# Redesigning an 80-residue minibinder for Centrin-1

The target was Centrin-1, a calcium-binding protein of the EF-hand family, in a sequence shared across bony vertebrates (Euteleostomi). All structures and outcomes below were computed, with rankings taken from a model's interface score, and nothing was measured.

Target sequence: MASSFKKPNVASVSQKKKVGPKPELTEEQKQEVREAFDLFDADGSGTIDVKELKVAMRALGFEPRKEEMKRMIAEVDKEGTGKISFNDFLAVMTQKMAEKDTKEEILKAFRLFDDDETGKISFKNLKRVANELGESLTDEELQEMIDEADRDGDGEVSEEEFLRVMKKTSLY

Starting binder: QRLKELKEKDEEKLKIRAIELISALEKIREALEKVREKPEGDEEDGYGKWFDLLAKMADALFEALESGDFPFIKFLLKNQ

Modelled complex:
Amino acid sequence: MASSFKKPNVASVSQKKKVGPKPELTEEQKQEVREAFDLFDADGSGTIDVKELKVAMRALGFEPRKEEMKRMIAEVDKEGTGKISFNDFLAVMTQKMAEKDTKEEILKAFRLFDDDETGKISFKNLKRVANELGESLTDEELQEMIDEADRDGDGEVSEEEFLRVMKKTSLY
Amino acid sequence: QRLKELKEKDEEKLKIRAIELISALEKIREALEKVREKPEGDEEDGYGKWFDLLAKMADALFEALESGDFPFIKFLLKNQ
């Protein structure tokens, strides 16, 4: 039938250029956002009280901090009306879901190094990956990589330290 | 019957995992290129080797997926 295609391995070779730097939610994700919004739009006005924003986000599995909430409210309710439209909520959630996805993707790269899931990248882990990729990094250079990332001085690189390395890219 | 379940086998799962990782690594590579294009005010932090290694990982996974080198993809993903 017409819709039976194998999505993996898209023939369009430019698969590495899917959605540009600003991802869009899938239709399934948009529906989840709609459902969360509708829980608090009891009269069907198309708006919710700004005080409900945190609870609506929690229904989608997010736990925004107080300062983050202040910033988001200031951005979506510039006129101070106390109301948030669905489009405003969708825009906030699109950004938040993209940020969460980015950190999760970075941590997938972390796991390529931490194959025994200890939560740390050891010198042995790093050397294995470098060898697998054909890099000719010396032991001194590998140790320098660890020392640069290792802020707590335990000789290994934690997930938090790895994320800090990636933070220099302004990815999140 | 049982053979059909094995047909959904490791190769399809490896393709999916590789595609997800390539997407993640490409985002990192794109961000790296933006950092390298900003020479102003940026010190050499020593993180460049981390970024270079991740960029090579992305290239290696992409080339392996294009060529269908599943033993190499499996090797990279299981971290021998």
């Amino acid at each position: 039938m017409a819709s039976s295609f194998k999505k993996p391995n898209v023939a369009s070779v430019s698969q590495k250029k899917k959605v540009g730097p600003k991802p869009e939610l899938t239709e399934e994700q948009k529906q989840e956002v709609r459902e969360a919004f509708d829980l608090f739009d009891a009269d069907g006005s198309g708006t919710i009280d700004v005080k409900e924003l945190k609870v609506a986000m929690r229904a989608l599995g997010f736990e925004p901090r107080k300062e983050e909430m202040k910033r988001m409210i200031a951005e979506v309710d510039k006129e101070g009306t106390g109301k948030i439209s669905f489009n405003d909520f969708l825009a906030v959630m699109t950004q938040k879901m993209a940020e969460k996805d980015t950190k999760e993707e970075i941590l997938k790269a972390f796991r390529l190094f931490d194959d025994d899931e200890t939560g740390k990248i050891s010198f042995k882990n790093l050397k294995r990956v470098a060898n697998e990729l054909g890099e000719s990094l010396t032991d001194e250079e590998l140790q320098e990589m660890i020392d640069e990332a290792d802020r707590d001085g335990d000789g290994e690189v934690s997930e938090e330290e790895f994320l800090r390395v990636m933070k220099k890219t302004s990815l999140y | 019957q049982r053979l059909k379940e094995l047909k959904e086998k490791d190769e399809e799962k490896l393709k999916i995992r590789a595609i997800e990782l390539i997407s993640a690594l490409e985002k990192i590579r794109e961000a790296l290129e933006k950092v390298r294009e900003k020479p102003e005010g940026d010190e050499e932090d020593g993180y460049g080797k981390w970024f270079d290694l991740l960029a090579k990982m992305a290239d290696a996974l992409f080339e392996a997926l294009e060529s269908g080198d599943f033993p190499f993809i499996k090797f990279l993903l299981k971290n021998q």

The site lay in the second half of the target, where several helices form a greasy surface: Leu112, Phe113, Leu126, Val129, Leu133, Met145, Phe162, Val165 and Met166. Charged residues ring it, acidic ones such as Glu105, Glu132, Glu135, Glu141, Glu144 and Glu148, and basic ones such as Lys108 and Lys168. The starting binder was a three-helix protein. Its helix 2 supplied most of the greasy contacts, with Trp50 touching the most target residues. Helix 1 added Leu21, Ala24, Ile28 and Ala31, and helix 3 added Phe75.

1. The first variant combined A24K, A31Y and K49R, and it was inferior by the score, so the working design stayed as it was. In that design, Ala24 lay on the target's Glu105, Ala31 on Thr169 and Leu171, and Lys49 across Leu137, Glu141 and Met145. The model gave no reliable pose for the variant, so its contacts cannot explain the drop or show which substitution caused it.

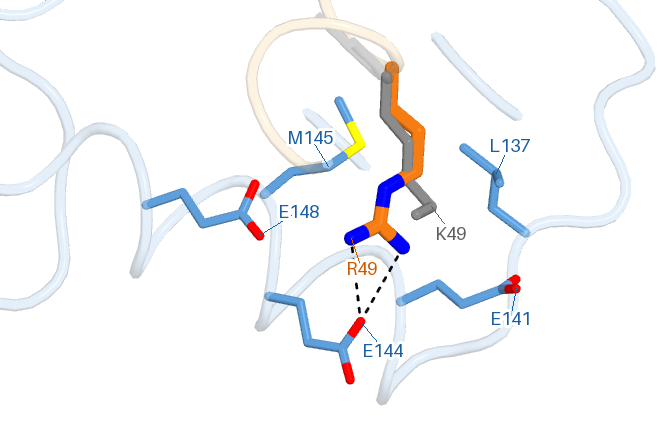
K49R beside the target's Leu137, Glu141, Glu144, Met145 and Glu148, with the old side chain gray, the new one orange and the target's residues blue. Here and below, any dashes link polar atoms that lie close in one sampled model; a bond that most other predictions lack is treated as absent in the text.

2. The next substitution was W50Y, in the middle of helix 2. By the score it was level with the working design, and it was not carried forward. Trp50 had touched eight target residues and hydrogen-bonded to the backbone of Met145. Tyr50 kept that bond and the contacts with Phe113, Met145 and Phe162, but lost Ile121, Leu126, Ala149, Val157 and Val165. Binder residues Leu25, Leu53 and Leu54 each gained a contact, which may have made up for the loss.

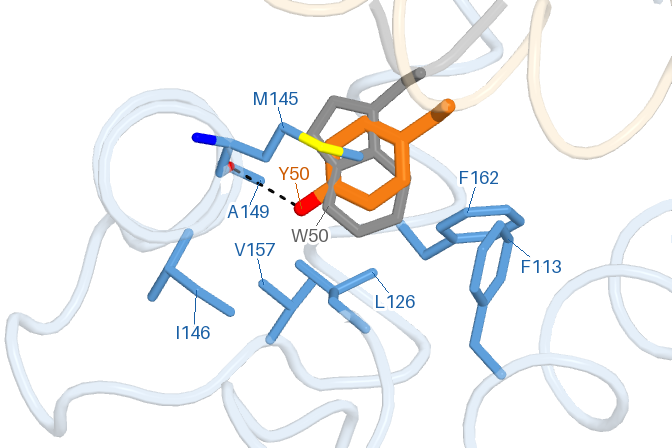
W50Y beside the target's Phe113, Leu126, Met145, Ile146, Ala149, Val157 and Phe162.

3. L54P, also in helix 2, was a poorer predicted binder and was dropped. Leu54 had rested on the target's Phe113, Phe162 and Met166, a wholly greasy patch. No dependable pose came back with Pro54. The likely reason is that proline disrupts helices, and this one carried most of the interface.

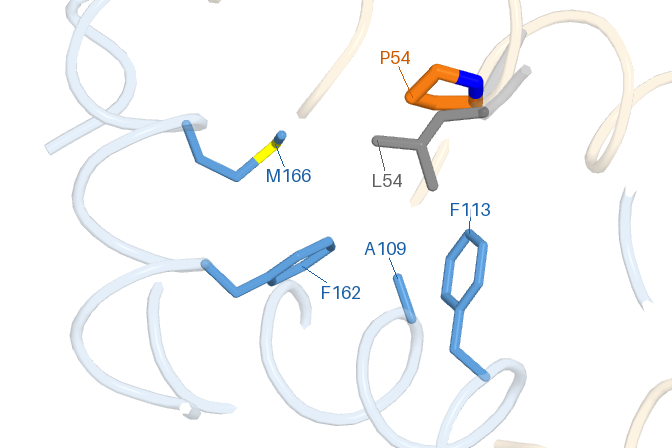
L54P, laid onto the earlier design's pose, beside the target's Ala109, Phe113, Phe162 and Met166.

4. E43L changed a loop residue just before helix 2. It was superior by the score and became the working design. Glu43 had no lasting contact with the target, and Leu43 only grazed Lys168. Elsewhere, the binder's Asp59 formed a salt bridge with the target's Lys7, Arg29 came close to that same lysine with like charge, and Lys27 lost its salt bridge with Glu105. These mixed changes do not clearly account for the gain.

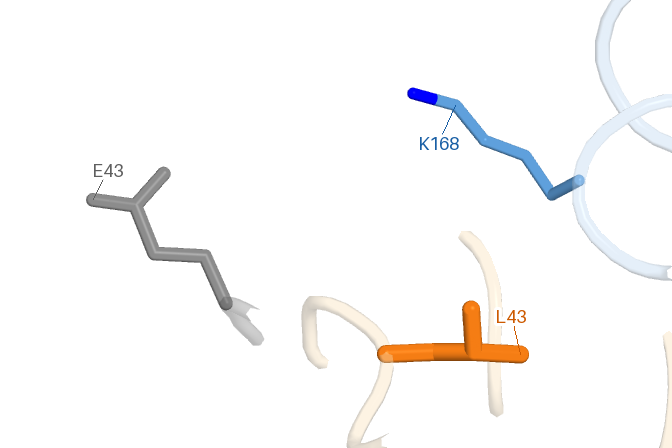
E43L beside the target's Lys168, with the old binder laid onto the new pose.

5. L21M, A24I, W50L and F75I were made together. The variant was a better predicted binder, and all four substitutions were carried forward. Met21 kept the contacts of Leu21 with the target's Lys108 and Leu112, and Ile75 kept that of Phe75 with Glu132. Ile24 held Glu105 and added Lys108. Leu50 gave up the hydrogen bond to Met145 and kept only Phe113 and Phe162. The pose shifted, and Lys27 regained its salt bridge with Glu105. Added greasy surface at position 24 may have helped, but the four were never separated.

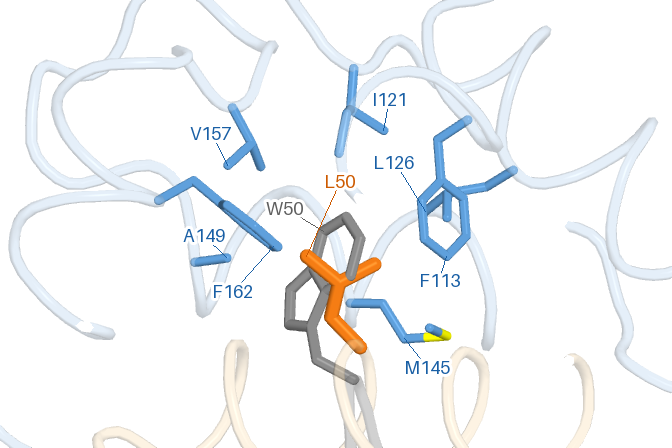
W50L beside the target's Phe113, Ile121, Leu126, Met145, Ala149, Val157 and Phe162.

6. E44N, L54P and L76F followed as a set, and the variant was far inferior by the score. The working design was kept. Its Glu44 had formed salt bridges with the target's Arg151, Arg164 and Lys168, its Leu54 had sat on Phe113 and Phe162, and its Leu76 had lightly touched Leu112, Glu132 and Leu133. The variant had no trustworthy pose. Proline within helix 2 is again a plausible cause, though the set does not isolate it.

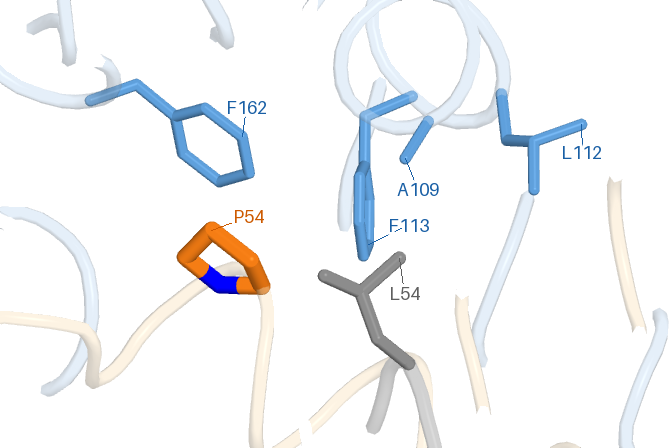
L54P, laid onto the earlier design's pose, beside the target's Ala109, Leu112, Phe113 and Phe162.

7. K49L, a single substitution in helix 2, was a far poorer predicted binder and was set aside. Lys49 had lain on the target's Met145 and formed a salt bridge with Glu148. Leucine cannot make that bond, but it could still have met the methionine. As no firm pose was predicted, the contacts leave so large a drop unexplained.

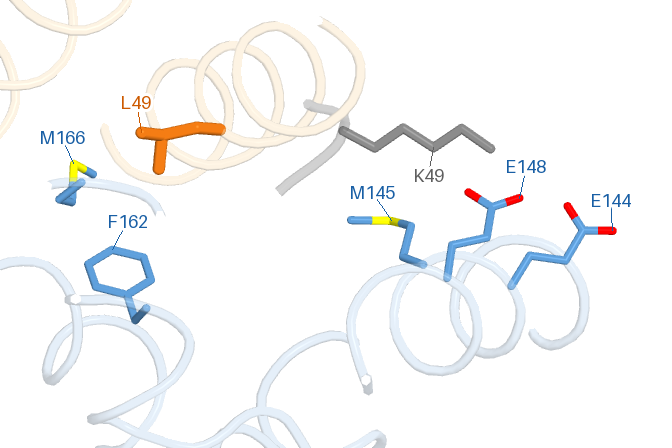
K49L, laid onto the earlier design's pose, beside the target's Glu144, Met145, Glu148, Phe162 and Met166.

8. L43R, K56R, F62D and K78R were tried together. The variant proved far inferior by the score, and the working design stood. Leu43 had brushed the target's Val165, and Phe62 had no steady contact. Lys56 had a salt bridge with Glu135. Lys78 had one with Glu132, and lay on Asp115 and Arg128. Arginine keeps the charge at 56 and 78, so the new charges at 43 and 62 look the likelier trouble. With no usable pose, that remains a guess.

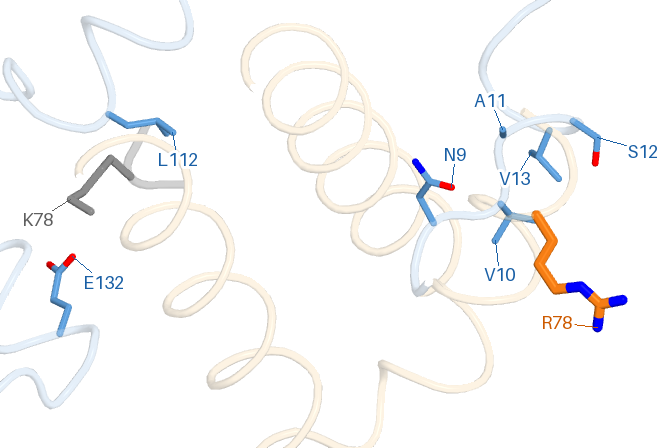
K78R, laid onto the earlier design's pose, beside the target's Asn9, Val10, Ala11, Ser12, Val13, Leu112 and Glu132.

9. D45R reversed a charge at the start of helix 2. The score hardly separated it from the working design, which was retained. Asp45 had only grazed the target's Glu148, while Arg45 lay firmly against it. Opposite charges might be expected to help here, but no salt bridge was predicted, which may be why the closer contact brought no gain.

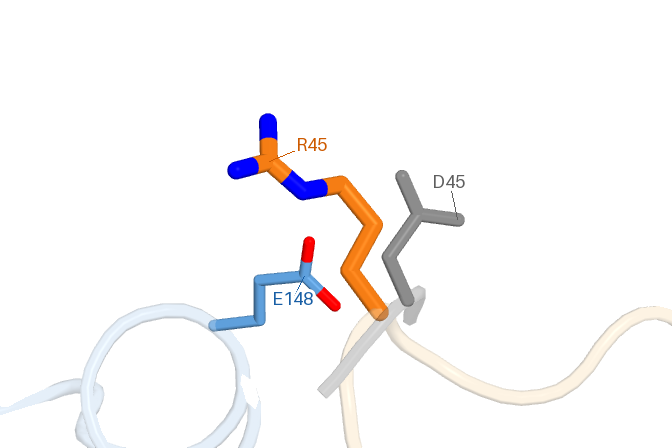
D45R beside the target's Glu148.

10. I28P, L53I, L54E and N79V came as one variant. It was a far poorer predicted binder, and none of the four was kept. Ile28 had sat on the target's Met166, Leu53 on Phe113 and Met145, and Leu54 on Phe113 and Phe162, while Asn79 had lightly touched Asp115 and Glu117. No pose could be trusted. A proline in helix 1 and a charge facing two phenylalanines are both likely to hurt, but their shares are unknown.

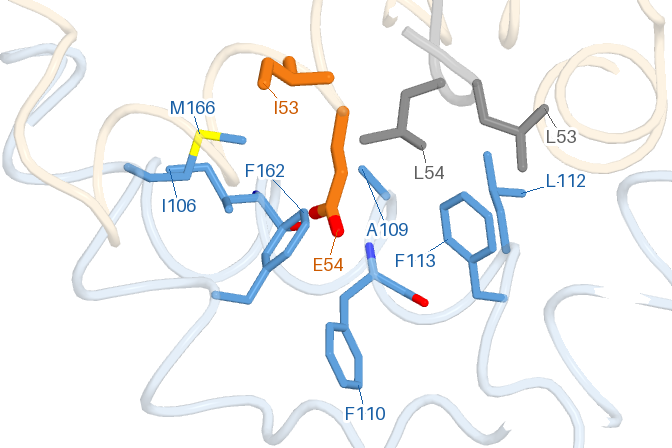
L54E and L53I, laid onto the earlier design's pose, beside the target's Ile106, Ala109, Phe110, Leu112, Phe113, Phe162 and Met166.

11. E44S, Y47D and E63A were introduced together. This variant was superior by the score and became the working design. Ser44 gave up three salt bridges, with the target's Arg151, Arg164 and Lys168, for a hydrogen bond to Glu148. Tyr47 had touched Ala149, Val157, Glu161, Phe162 and Val165; Asp47 kept only Val165 but formed a salt bridge with Lys168, despite lying near the like-charged Glu148. Position 63 touched nothing before or after. The new charge pairing at 47 may have contributed, but no single substitution can be credited.

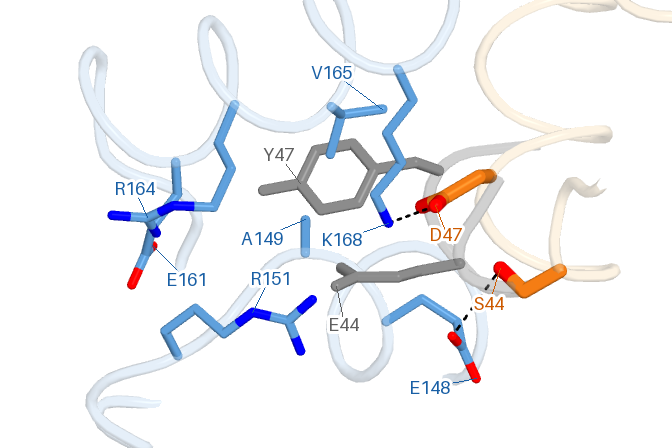
Y47D and E44S beside the target's Glu148, Ala149, Arg151, Glu161, Arg164, Val165 and Lys168.

12. G41I, in the loop between helices 1 and 2, left the score essentially unchanged and was not adopted. Neither Gly41 nor Ile41 had a lasting contact with the target. The binder's Leu32 picked up Thr169, a small change that fits the flat result.

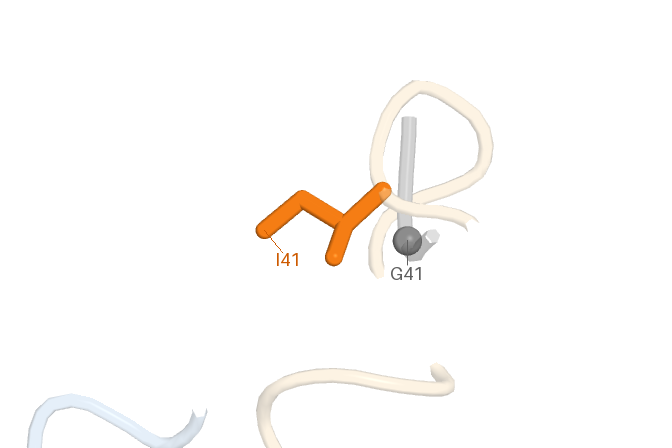
G41I with the old binder laid onto the new pose; no target residue is close enough to be drawn.

13. E8P, E37K and K49L were combined, and the variant matched the working design by the score without replacing it. Positions 8 and 37 had no steady contact either way. Leu49 stayed on the target's Glu141 and Met145 but lost the salt bridge of Lys49 with Glu144. The same K49L had been far inferior alone in an earlier design. The surroundings had since changed at 44, 47 and 63, and two other substitutions came with it here, so the contacts do not settle the difference.

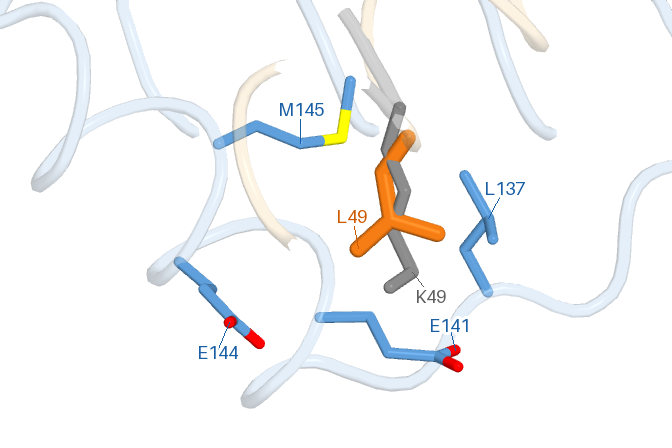
K49L beside the target's Leu137, Glu141, Glu144 and Met145.

14. I24K, in helix 1, was a poorer predicted binder, and Ile24 was retained. Lys24 still lay on the target's Glu105 and Lys108, and it gained a salt bridge with Glu105. However, Lys27 lost its own bridge to that glutamate, and Lys24 now faced Lys108 with like charge. That repulsion, with no net gain in salt bridges, probably explains the loss.

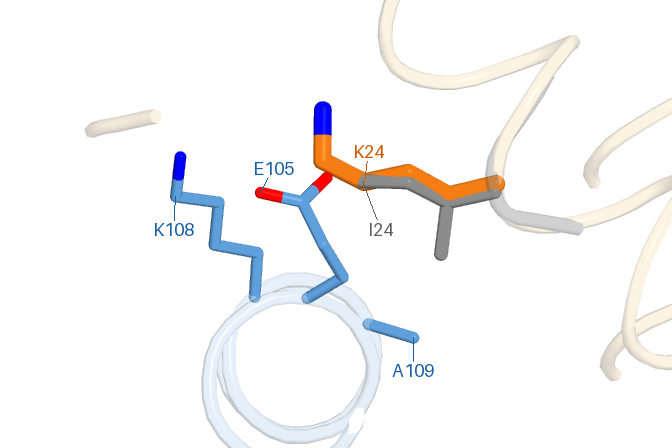
I24K beside the target's Glu105, Lys108 and Ala109.

15. E30A, also in helix 1, made no real difference by the score, and the working design remained. Neither Glu30 nor Ala30 had a steady contact with the target, and no neighboring contact changed. The side chain probably pointed away from the interface.

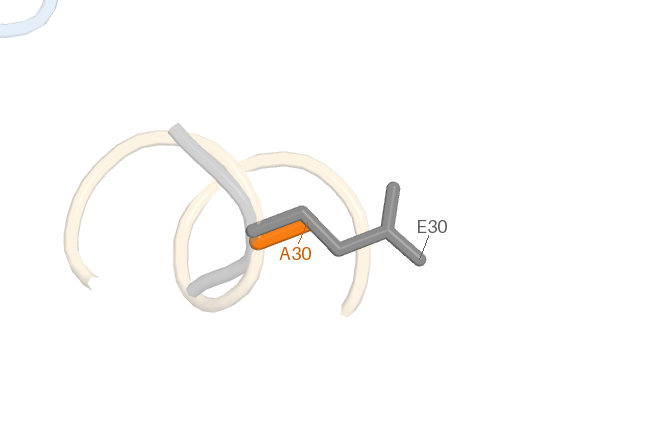
E30A; no target residue is close enough to be drawn.

16. G46R, F51W, F72H and N79R formed the next variant, which was far inferior by the score and was rejected. Arg46 lost the light touches of Gly46 on the target's Glu144, Met145 and Glu148. Phe51 had lain on Val165, Met166 and Thr169, whereas Trp51 kept Val165 but moved to Ala149 and Phe162. His72 grazed Glu132 as Phe72 had, and Arg79 gained a salt bridge with Glu117. Leu43 and Ser44 lost their contacts with Lys168 and Glu148. The larger Trp51 may have disturbed the fit, but the set does not isolate it.

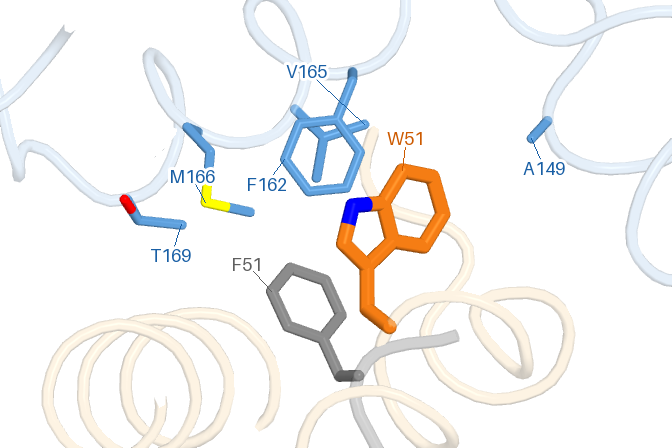
F51W beside the target's Ala149, Phe162, Val165, Met166 and Thr169.

17. K74A, in helix 3, scored on a par with the working design and was not carried forward. Neither lysine nor alanine had a steady contact with the target there, and nothing else at the interface changed, in keeping with a residue outside the contact surface.

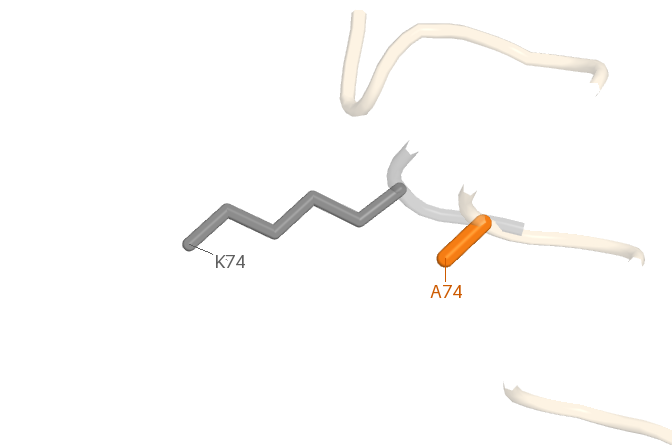
K74A; no target residue is close enough to be drawn.

18. K4D, E12R and L32Y were made together in helix 1, and the variant was indistinguishable from the working design by the score, which stayed in place. Positions 4 and 12 touched nothing, and Tyr32 grazed the target's Thr169 just as Leu32 had. Asp42 gained Lys168 while Leu54 lost Met166, small changes that may have offset each other.

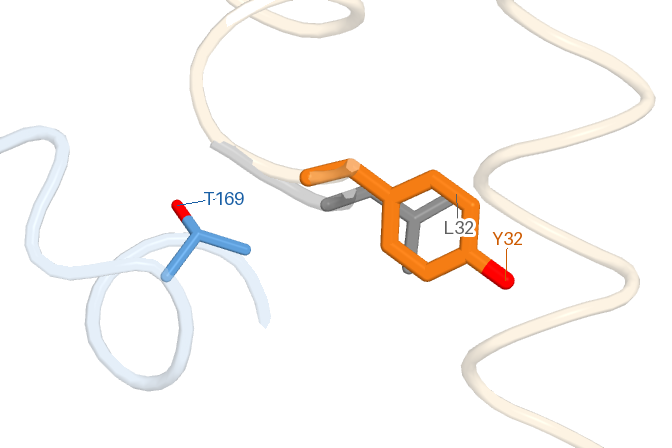
L32Y beside the target's Thr169.

The overall best was the variant that joined E44S, Y47D and E63A to the earlier E43L, L21M, A24I, W50L and F75I. It was far superior to the starting binder by the score, with a confident predicted interface.

Final binder: QRLKELKEKDEEKLKIRAIEMISILEKIREALEKVREKPEGDLSDGDGKLFDLLAKMADALFAALESGDFPFIKILLKNQ

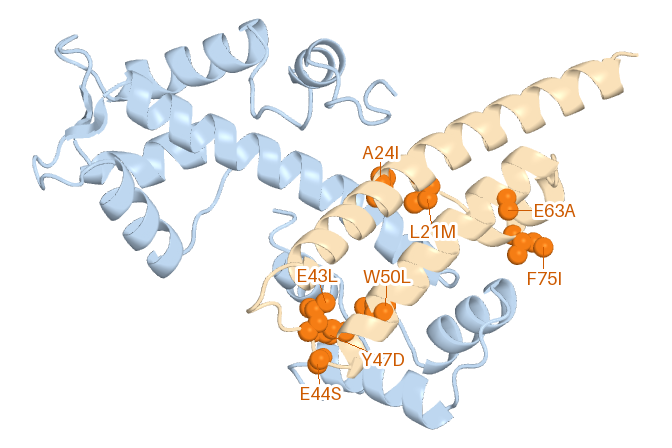
The whole final complex, with the target pale blue, the binder pale orange and the side chains that differ from the start shown as orange spheres.

**What Centrin-1 wants from a binder**

The predictions favor a greasy face on helix 2, set against the target's Phe113, Leu133, Met145, Phe162, Val165 and Met166. In the final design, Leu50, Phe51, Leu53, Leu54 and Met57 supplied it. Position 54 needs a side chain that suits a helix and a greasy patch: L54P was inferior alone, and both Pro54 and Glu54 appeared in far inferior sets. Position 50 was more forgiving, since Tyr was neutral alone and Leu belonged to a superior set. Phe51 is best left alone, though Trp51 was tested only in company.

On helix 1, Met21, Ile24, Leu25 and Ile28 faced Lys108, Leu112 and Met166. Position 24 favors a greasy side chain over lysine, which sits too near Lys108. Leucine at 43 was superior to glutamate on its own, for reasons the contacts do not make clear.

Around the rim, charge should oppose charge. Lys27, Lys56 and Lys78 paired with Glu105, Glu135 and Glu132, and Asp47 with Lys168, though none of these pairings was tested alone. Lys49 is the safer choice at its position, but the evidence is mixed: leucine was far inferior once and neutral once. An added salt bridge is no guarantee, as Lys24 and Arg79 showed.

Positions 30, 41 and 74 lay off the interface and tolerated single changes, so they offer freedom for other needs but little expected gain in binding. The main things to avoid are proline within the contacting helices, charge against the greasy patch, and large bundles of substitutions at contacting positions, which hide the cause of any failure.